Scientist: The target is a putative quinol monooxygenase from Enterobacterales: MAEINTVTENNETRAPLTVVATITAGEGQAEAVEAALRTAVAEVTGEPGCEGYTLHADTENPQVFMMFERGSSLQALVHHSEAAPFRRLVSALEGRATLSVATSRPLC

The starting minibinder is: MSRFEKIERKVKLLEEILESVLKAVKEGNREKAKEILKKYRDPIKNDAIFGLLAPVRYVFKALYKQADAEEVEEVVERALRVLREYLEEARAAQ

In silico complex, binder last:
């Protein structure tokens, strides 16, 4: 019995999803932001439905990070957003960074 | 303003937005719900706390038809619960 099964019953909600978050640290915040993101990687990687959660640094701007998350379904994304590791990440980034988030479906 | 008070302001703004979205969905007006969510994003769209709304944003982006009102309601209600839980954790930490 799936808790979000009615939302997950169309093709777009059952398919794997990739989330790309660009995280831009405020002035003087890059070290704290990176530390928070590294903690999130360690905690999230074990979550059900997590197929990848990898942290990247922009090659030109040391304030900019990218998180590539691959989840098995919309349900996995919802579970992740409700879990304590993500809430802790949000709390750690508050006031220290801005986020730009894109959600995508793999085409290949 | 204290850290908690800043978080509280943002959470209460997001709750008001989601409660308005939920009302519109319950009235069968999914296009109004999408408009509300999109319109209120601008003041906080890049704020980390807005990330707590990712499932709601994806549901509205992915579900152009209004066939599944109950499903949309459930996702919005869960997001409201997440926001309230986040606020309580912040309150306990002050």
């Amino acid at each position: 019995m799936a808790e979000i099964n009615t939302v997950t019953e169309n093709n777009e909600t059952r398919a794997p999803l990739t989330v790309v978050a660009t995280i831009t640290a405020g002035e003087g915040q890059a070290e704290a932001v990176e530390a928070a993101l590294r903690t999130a990687v360690a905690e999230v990687t074990g979550e059900p439905g997590c197929e990848g959660y990898t942290l990247h640094a922009d090659t030109e701007n040391p304030q900019v990070f990218m998180m590539f998350e691959r989840g098995s379904s919309l349900q996995a994304l919802v579970h992740h957003s409700e879990a304590a590791p993500f809430r802790r990440l949000v709390s750690a980034l508050e006031g220290r960074a801005t986020l730009s988030v894109a959600t995508s479906r793999p085409l290949c | 303003m204290s850290r908690f008070e800043k978080i509280e302001r943002k959470v209460k703004l997001l709750e008001e937005i989601l409660e308005s979205v939920l009302k519109a969905v319950k009235e069968g007006n999914r296009e109004k719900a999408k408009e509300i969510l999109k319109k209120y994003r601008d003041p906080i769209k890049n704020d980390a706390i807005f990330g707590l709304l990712a499932p709601v944003r994806y549901v509205f982006k992915a579900l152009y038809k209004q066939a599944d009102a109950e499903e949309v309601e459930e996702v919005v209600e869960r997001a409201l619960r997440v926001l309230r839980e986040y606020l309580e954790e912040a309150r306990a930490a002050q």

Colleague: All structures and shifts in binding here are computed predictions, with no measurement to confirm them.

Scientist: The first round changes the binder by Y58->F + E85->S + E89->R. What happens?

Colleague: Computed binding goes down, and the variant has no reliable placement. Binder Y58 lay against target L74, L77 and T103, while binder E89 formed a salt bridge with target R87. Reversing that charge may repel R87, though the swaps aren't separated.

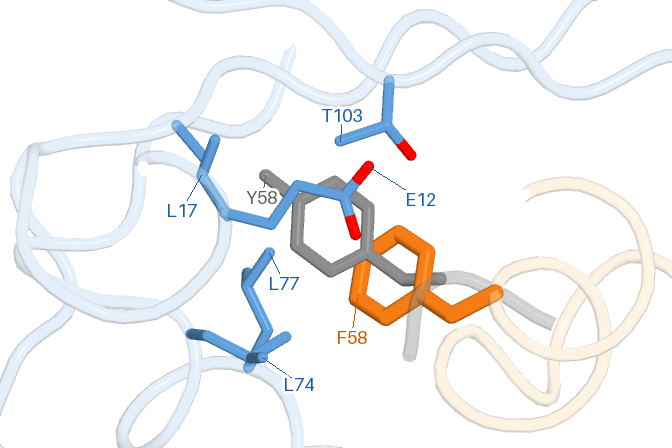
Y58->F near target L74, L77 and T103, with the old side chain gray, the new one orange and target residues blue. Dashes in these pictures mark polar contacts in a single prediction; the discussion ignores those that don't recur across predictions.

Scientist: What about L52->A + Y58->G + Y86->D?

Colleague: Computed binding falls sharply, leaving no dependable pose. Binder L52 covered target F86 and V90, and binder Y86 met target V90 and S91. All three swaps strip away nonpolar surface, a likely cause.

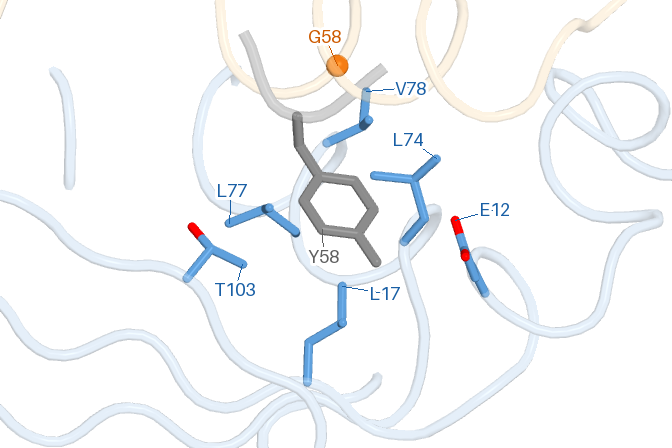
Y58->G, overlaid on the earlier design's pose, near target L74, L77 and T103.

Scientist: And R3->N + L52->F + R57->F + R78->M?

Colleague: It brings a large drop in computed binding, with the docking uncertain. Binder R3 hydrogen-bonded to the backbone of target S91, and binder R78 paired with target E82, a charge attraction methionine can't supply. Phenylalanine may also crowd the leucine's site.

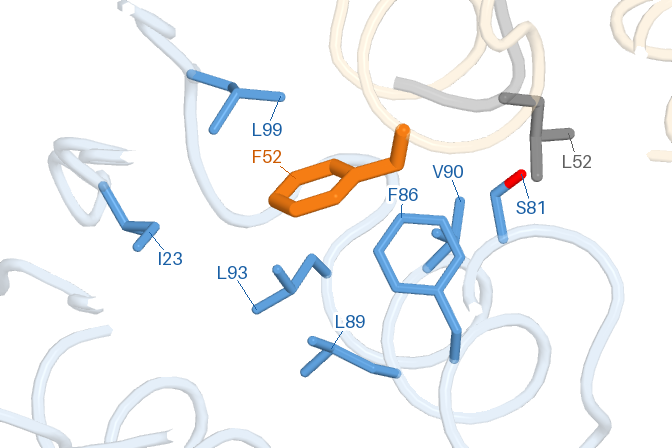
L52->F among target F86, V90 and L93.

Scientist: How does D47->M + A62->L + E71->I fare?

Colleague: Computed binding goes far down. Binder D47 sat near the like charge of target E94, binder A62 grazed target E12, and binder E71 rested on target V7. With no trustworthy new pose, those contacts don't explain the loss.

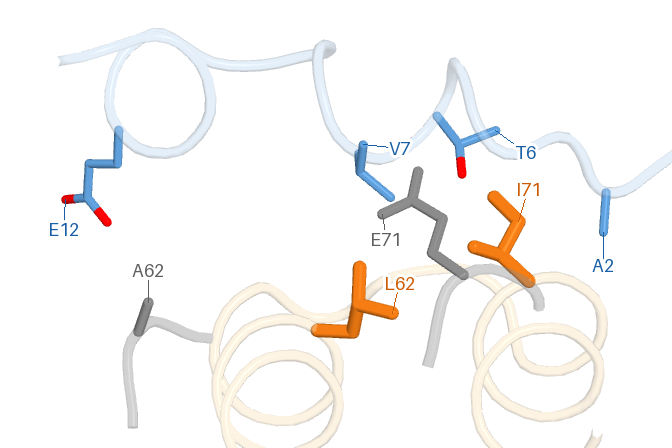
E71->I and A62->L with target T6, V7 and E12.

Scientist: What comes of Y58->L + A67->N + V76->A?

Colleague: A steep fall in computed binding, and no settled pose. Of these binder residues, only Y58 had steady target contacts. Its broad ring may suit the patch around target L74, although the other swaps could disturb the binder's fold.

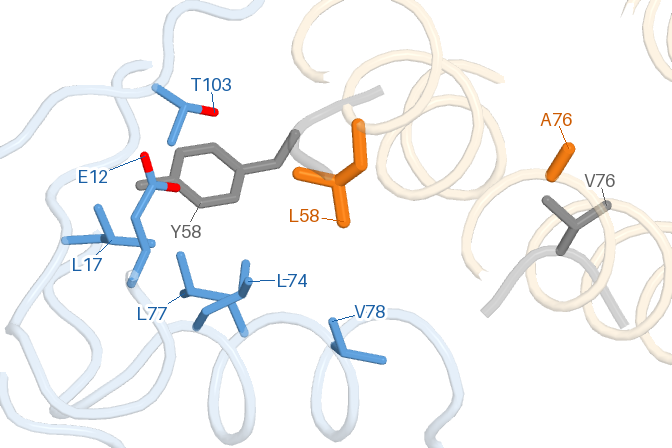
Y58->L and V76->A, shown with target L74, L77 and T103.

Scientist: And L52->F + K61->H + E89->G?

Colleague: Computed binding drops heavily, and the binder can't be placed reliably. Glycine removes the salt bridge to target R87 and tends to loosen helices. L52->F features in another loss, but again with other swaps.

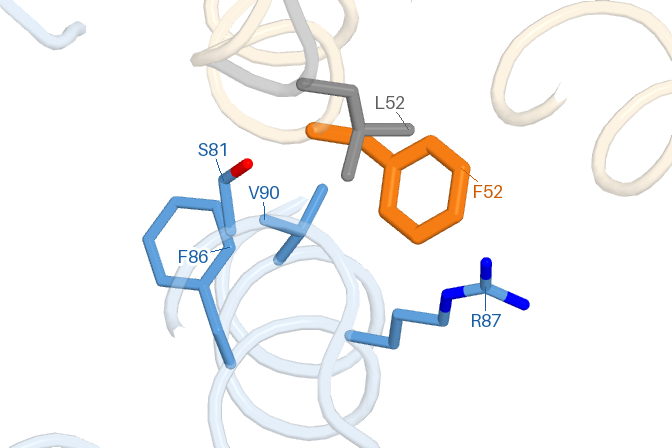
L52->F beside target F86, R87 and V90.

Scientist: What does A90->E do alone?

Colleague: It lowers computed binding and leaves the pose in doubt. Binder A90 had no lasting contact with the target, so the contacts offer no explanation.

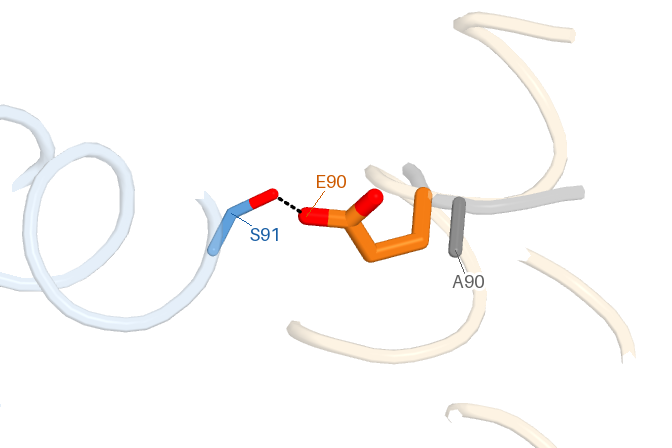
A90->E near target S91.

Scientist: How about R3->H + I49->F + E71->L?

Colleague: Computed binding is much lower, with no credible pose. Histidine may not reach the backbone of target S91, and phenylalanine may fit poorly where binder I49 touched target V90. The starting design is still the running best.

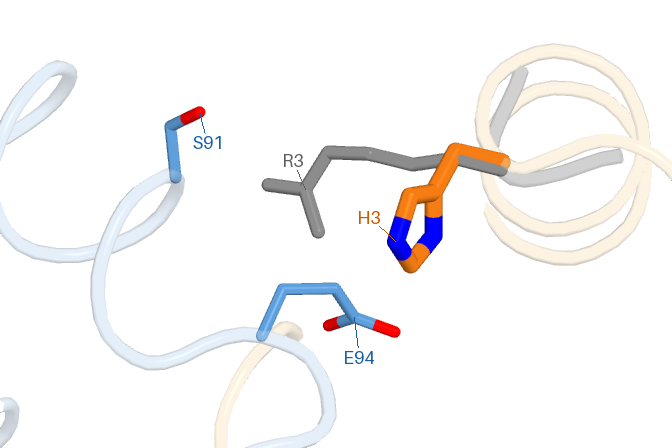
R3->H, overlaid on the earlier design's pose, near target S91 and E94.

Scientist: What happens with D47->E + V56->P + A62->V?

Colleague: Computed binding goes up, making this the running best. Binder E47 still sits near negative target E94, and neither P56 nor V62 steadily touches the target. But the binder shifts: its R3 and I7 settle against target E94 and its L52 against target R87, while its P55 leaves target S81. The gain may come from that repositioning, with no single swap creditable.

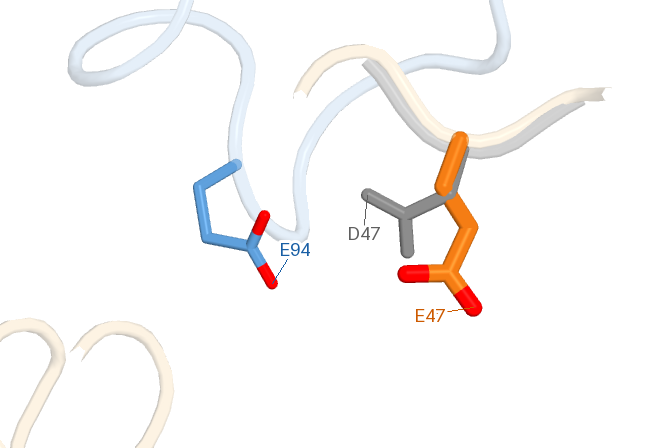
D47->E beside target E94.

Scientist: On that design, what does A54->I do?

Colleague: Computed binding holds about level, so the swap isn't kept. Alanine skimmed target V78 and S81, and isoleucine skims S81 and E82, apparently finding little to grip. Binder R3 also stops leaning on target E94.

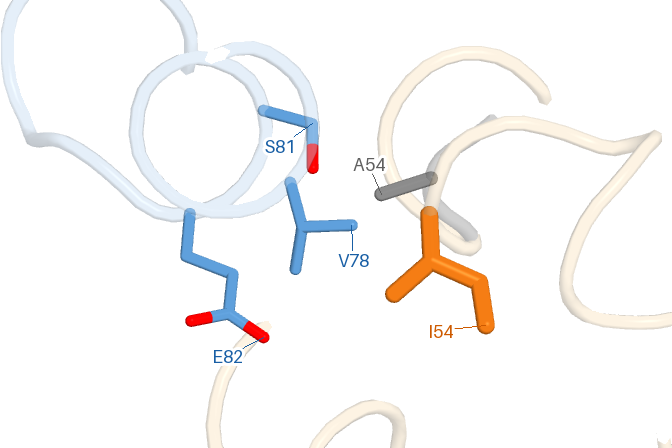
A54->I near target V78, S81 and E82.

Scientist: And N46->Y?

Colleague: Computed binding plunges, and no clear pose remains. Binder N46, in a loop, made a backbone-to-backbone hydrogen bond with L99 on a target strand. A bulky ring may prevent that close approach.

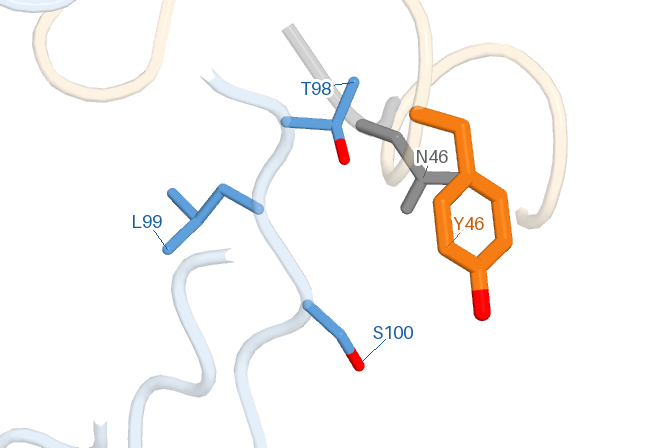
N46->Y beside target T98, L99 and S100.

Scientist: What about F50->W?

Colleague: Computed binding rises, and W50 joins the running best. Neither ring at this position in the binder's third helix has a steady target contact, and binder R3 loses its packing against target E94. The contacts don't account for the gain.

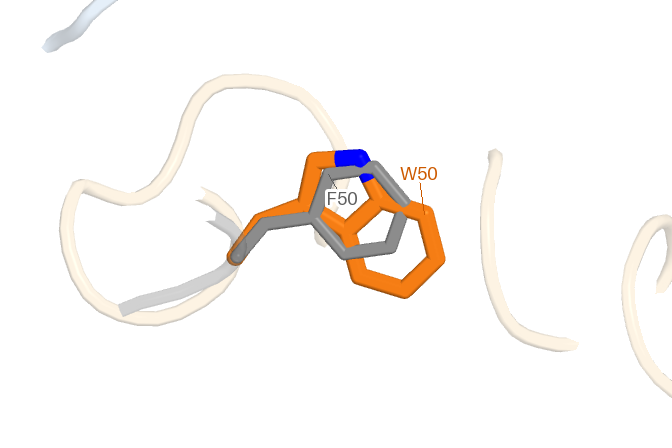
F50->W, with no target residue close enough to draw.

Scientist: How does N46->T do?

Colleague: Down goes computed binding. The backbone bond to target L99 survives, and binder P55 and R78 even gain packing against target S81 and E82, respectively. Perhaps asparagine suits the loop's shape better than branched threonine.

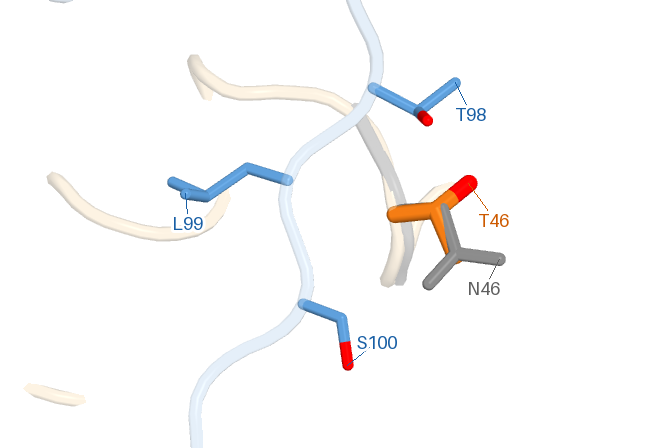
N46->T alongside target T98, L99 and S100.

Scientist: And the round with I17->L + P55->L + V82->T + A90->E?

Colleague: Computed binding goes up, and all four swaps are carried forward. Binder E90 now hydrogen-bonds to target S91, while binder L55 and T82 touch the target more lightly than their predecessors. The pose shifts, and binder I49 gains packing and a backbone hydrogen bond with target E94, as binder R3 loses a hydrogen bond to it and binder K10 loses packing. Since A90->E alone lowered computed binding earlier, any benefit from it seems to depend on other swaps.

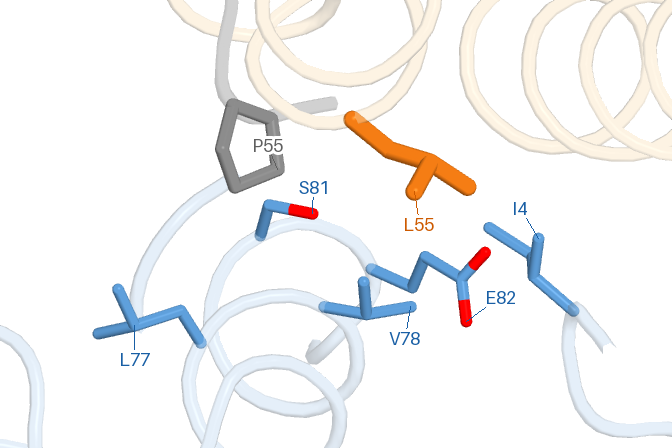
P55->L near target L77, V78 and S81.

Scientist: What follows from R3->K + E47->Q + L52->R + Y86->F?

Colleague: A large loss of computed binding, with the placement unresolved. Binder L52 nestled against target F86, R87 and V90, so arginine would bring charge into a greasy patch beside another positive residue. That is a plausible cause, though binder Y86 also loses its hydroxyl.

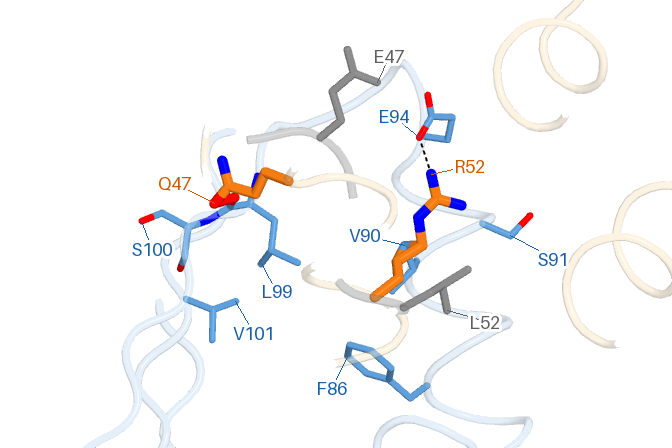
L52->R and E47->Q with target F86, V90 and E94.

Scientist: What does N46->T do on this running best?

Colleague: Computed binding declines again. This time the backbone bond to target L99 is lost, and threonine only brushes target T98 and L99. As it also did worse with the bond intact, that bond is probably only part of the story.

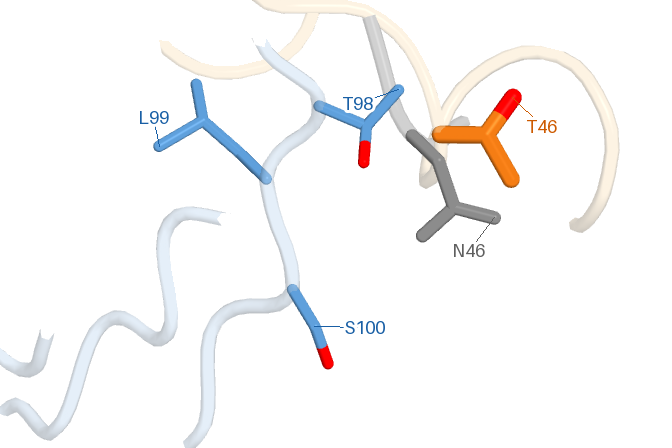
N46->T near target T98, L99 and S100.

Scientist: And A48->T + L52->V + E71->R + E85->D?

Colleague: Computed binding goes down a long way. Binder T48 gains a hydrogen bond to target E94 but gives up target V90. Binder V52 keeps target V90 and loses F86 and R87, and binder D85 loses glutamate's salt bridge to target R87. Binder I49 also lets go of target E94. New contacts, including binder R71 with target V7, apparently can't compensate, and the shorter side chains at 52 and 85 may lack reach.

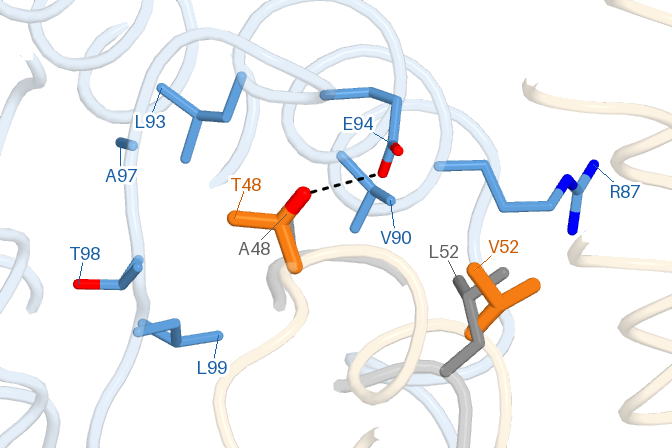
A48->T and L52->V with target R87, V90, L93 and E94.

Scientist: What about A48->L by itself?

Colleague: It sends computed binding far down. Alanine fitted against target V90 and L93, whereas leucine meets L93, A97 and L99. The binder shifts, its I49 losing the backbone bond to target E94 and its L52 losing target R87. The extra bulk seems to push the neighbors out of place.

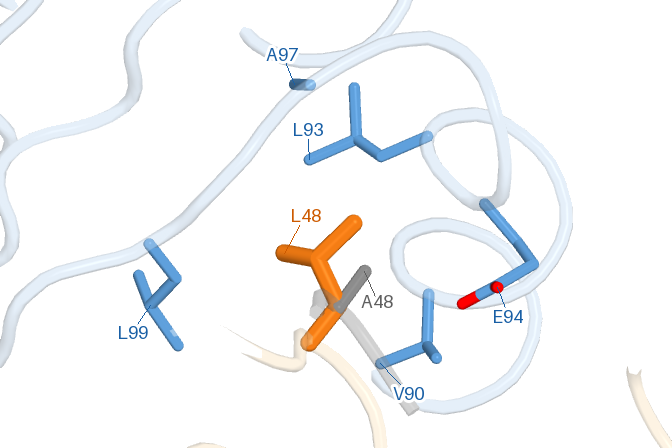
A48->L among target V90, L93, A97 and L99.

Scientist: And L80->I?

Colleague: Computed binding goes down, although binder N46, A54 and V59 gain contacts with target T98, V101 and L74, respectively. Neither side chain at binder position 80 steadily touches the target, so the effect may be indirect, through the fourth helix.

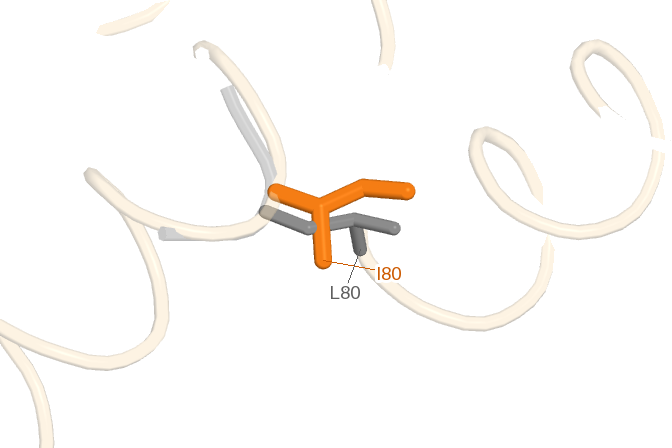
L80->I, with no target residue near enough to show.

Scientist: Which design is best overall?

Colleague: The one carrying I17->L + D47->E + F50->W + P55->L + V56->P + A62->V + V82->T + A90->E. Its computed binding is far above the start's, and its interface is confidently predicted: MSRFEKIERKVKLLEELLESVLKAVKEGNREKAKEILKKYRDPIKNEAIWGLLALPRYVFKVLYKQADAEEVEEVVERALRTLREYLEEERAAQ

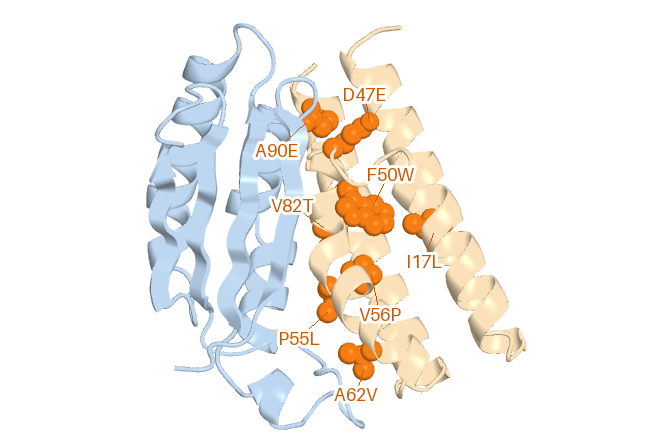
The final complex, with the target pale blue, the binder pale orange and side chains that differ from the start as orange spheres.

Scientist: So what does this target want from a binder?

Colleague: The predictions favor closely sized nonpolar side chains against the target helix bearing F86, V90 and L93: a small alanine at binder position 48, isoleucine at 49 beside target E94, leucine at 52 and tyrosine at 86. Binder Y58 covers target L74, and binder N46 holds its backbone against target L99.

Around these, they favor polar partners with enough reach: binder E85 and E89 for target R87, binder K10 for target E94, binder R78 for target E82, and binder R3 and, in the final setting, E90 for target S91. Binder W50 also helps without steady contact.

They disfavor bulk at binder position 48 and tyrosine or threonine at 46, as single swaps show. Replacing binder L52 or Y58, or removing the acids facing target R87, also looks costly, though that evidence comes only from combined swaps.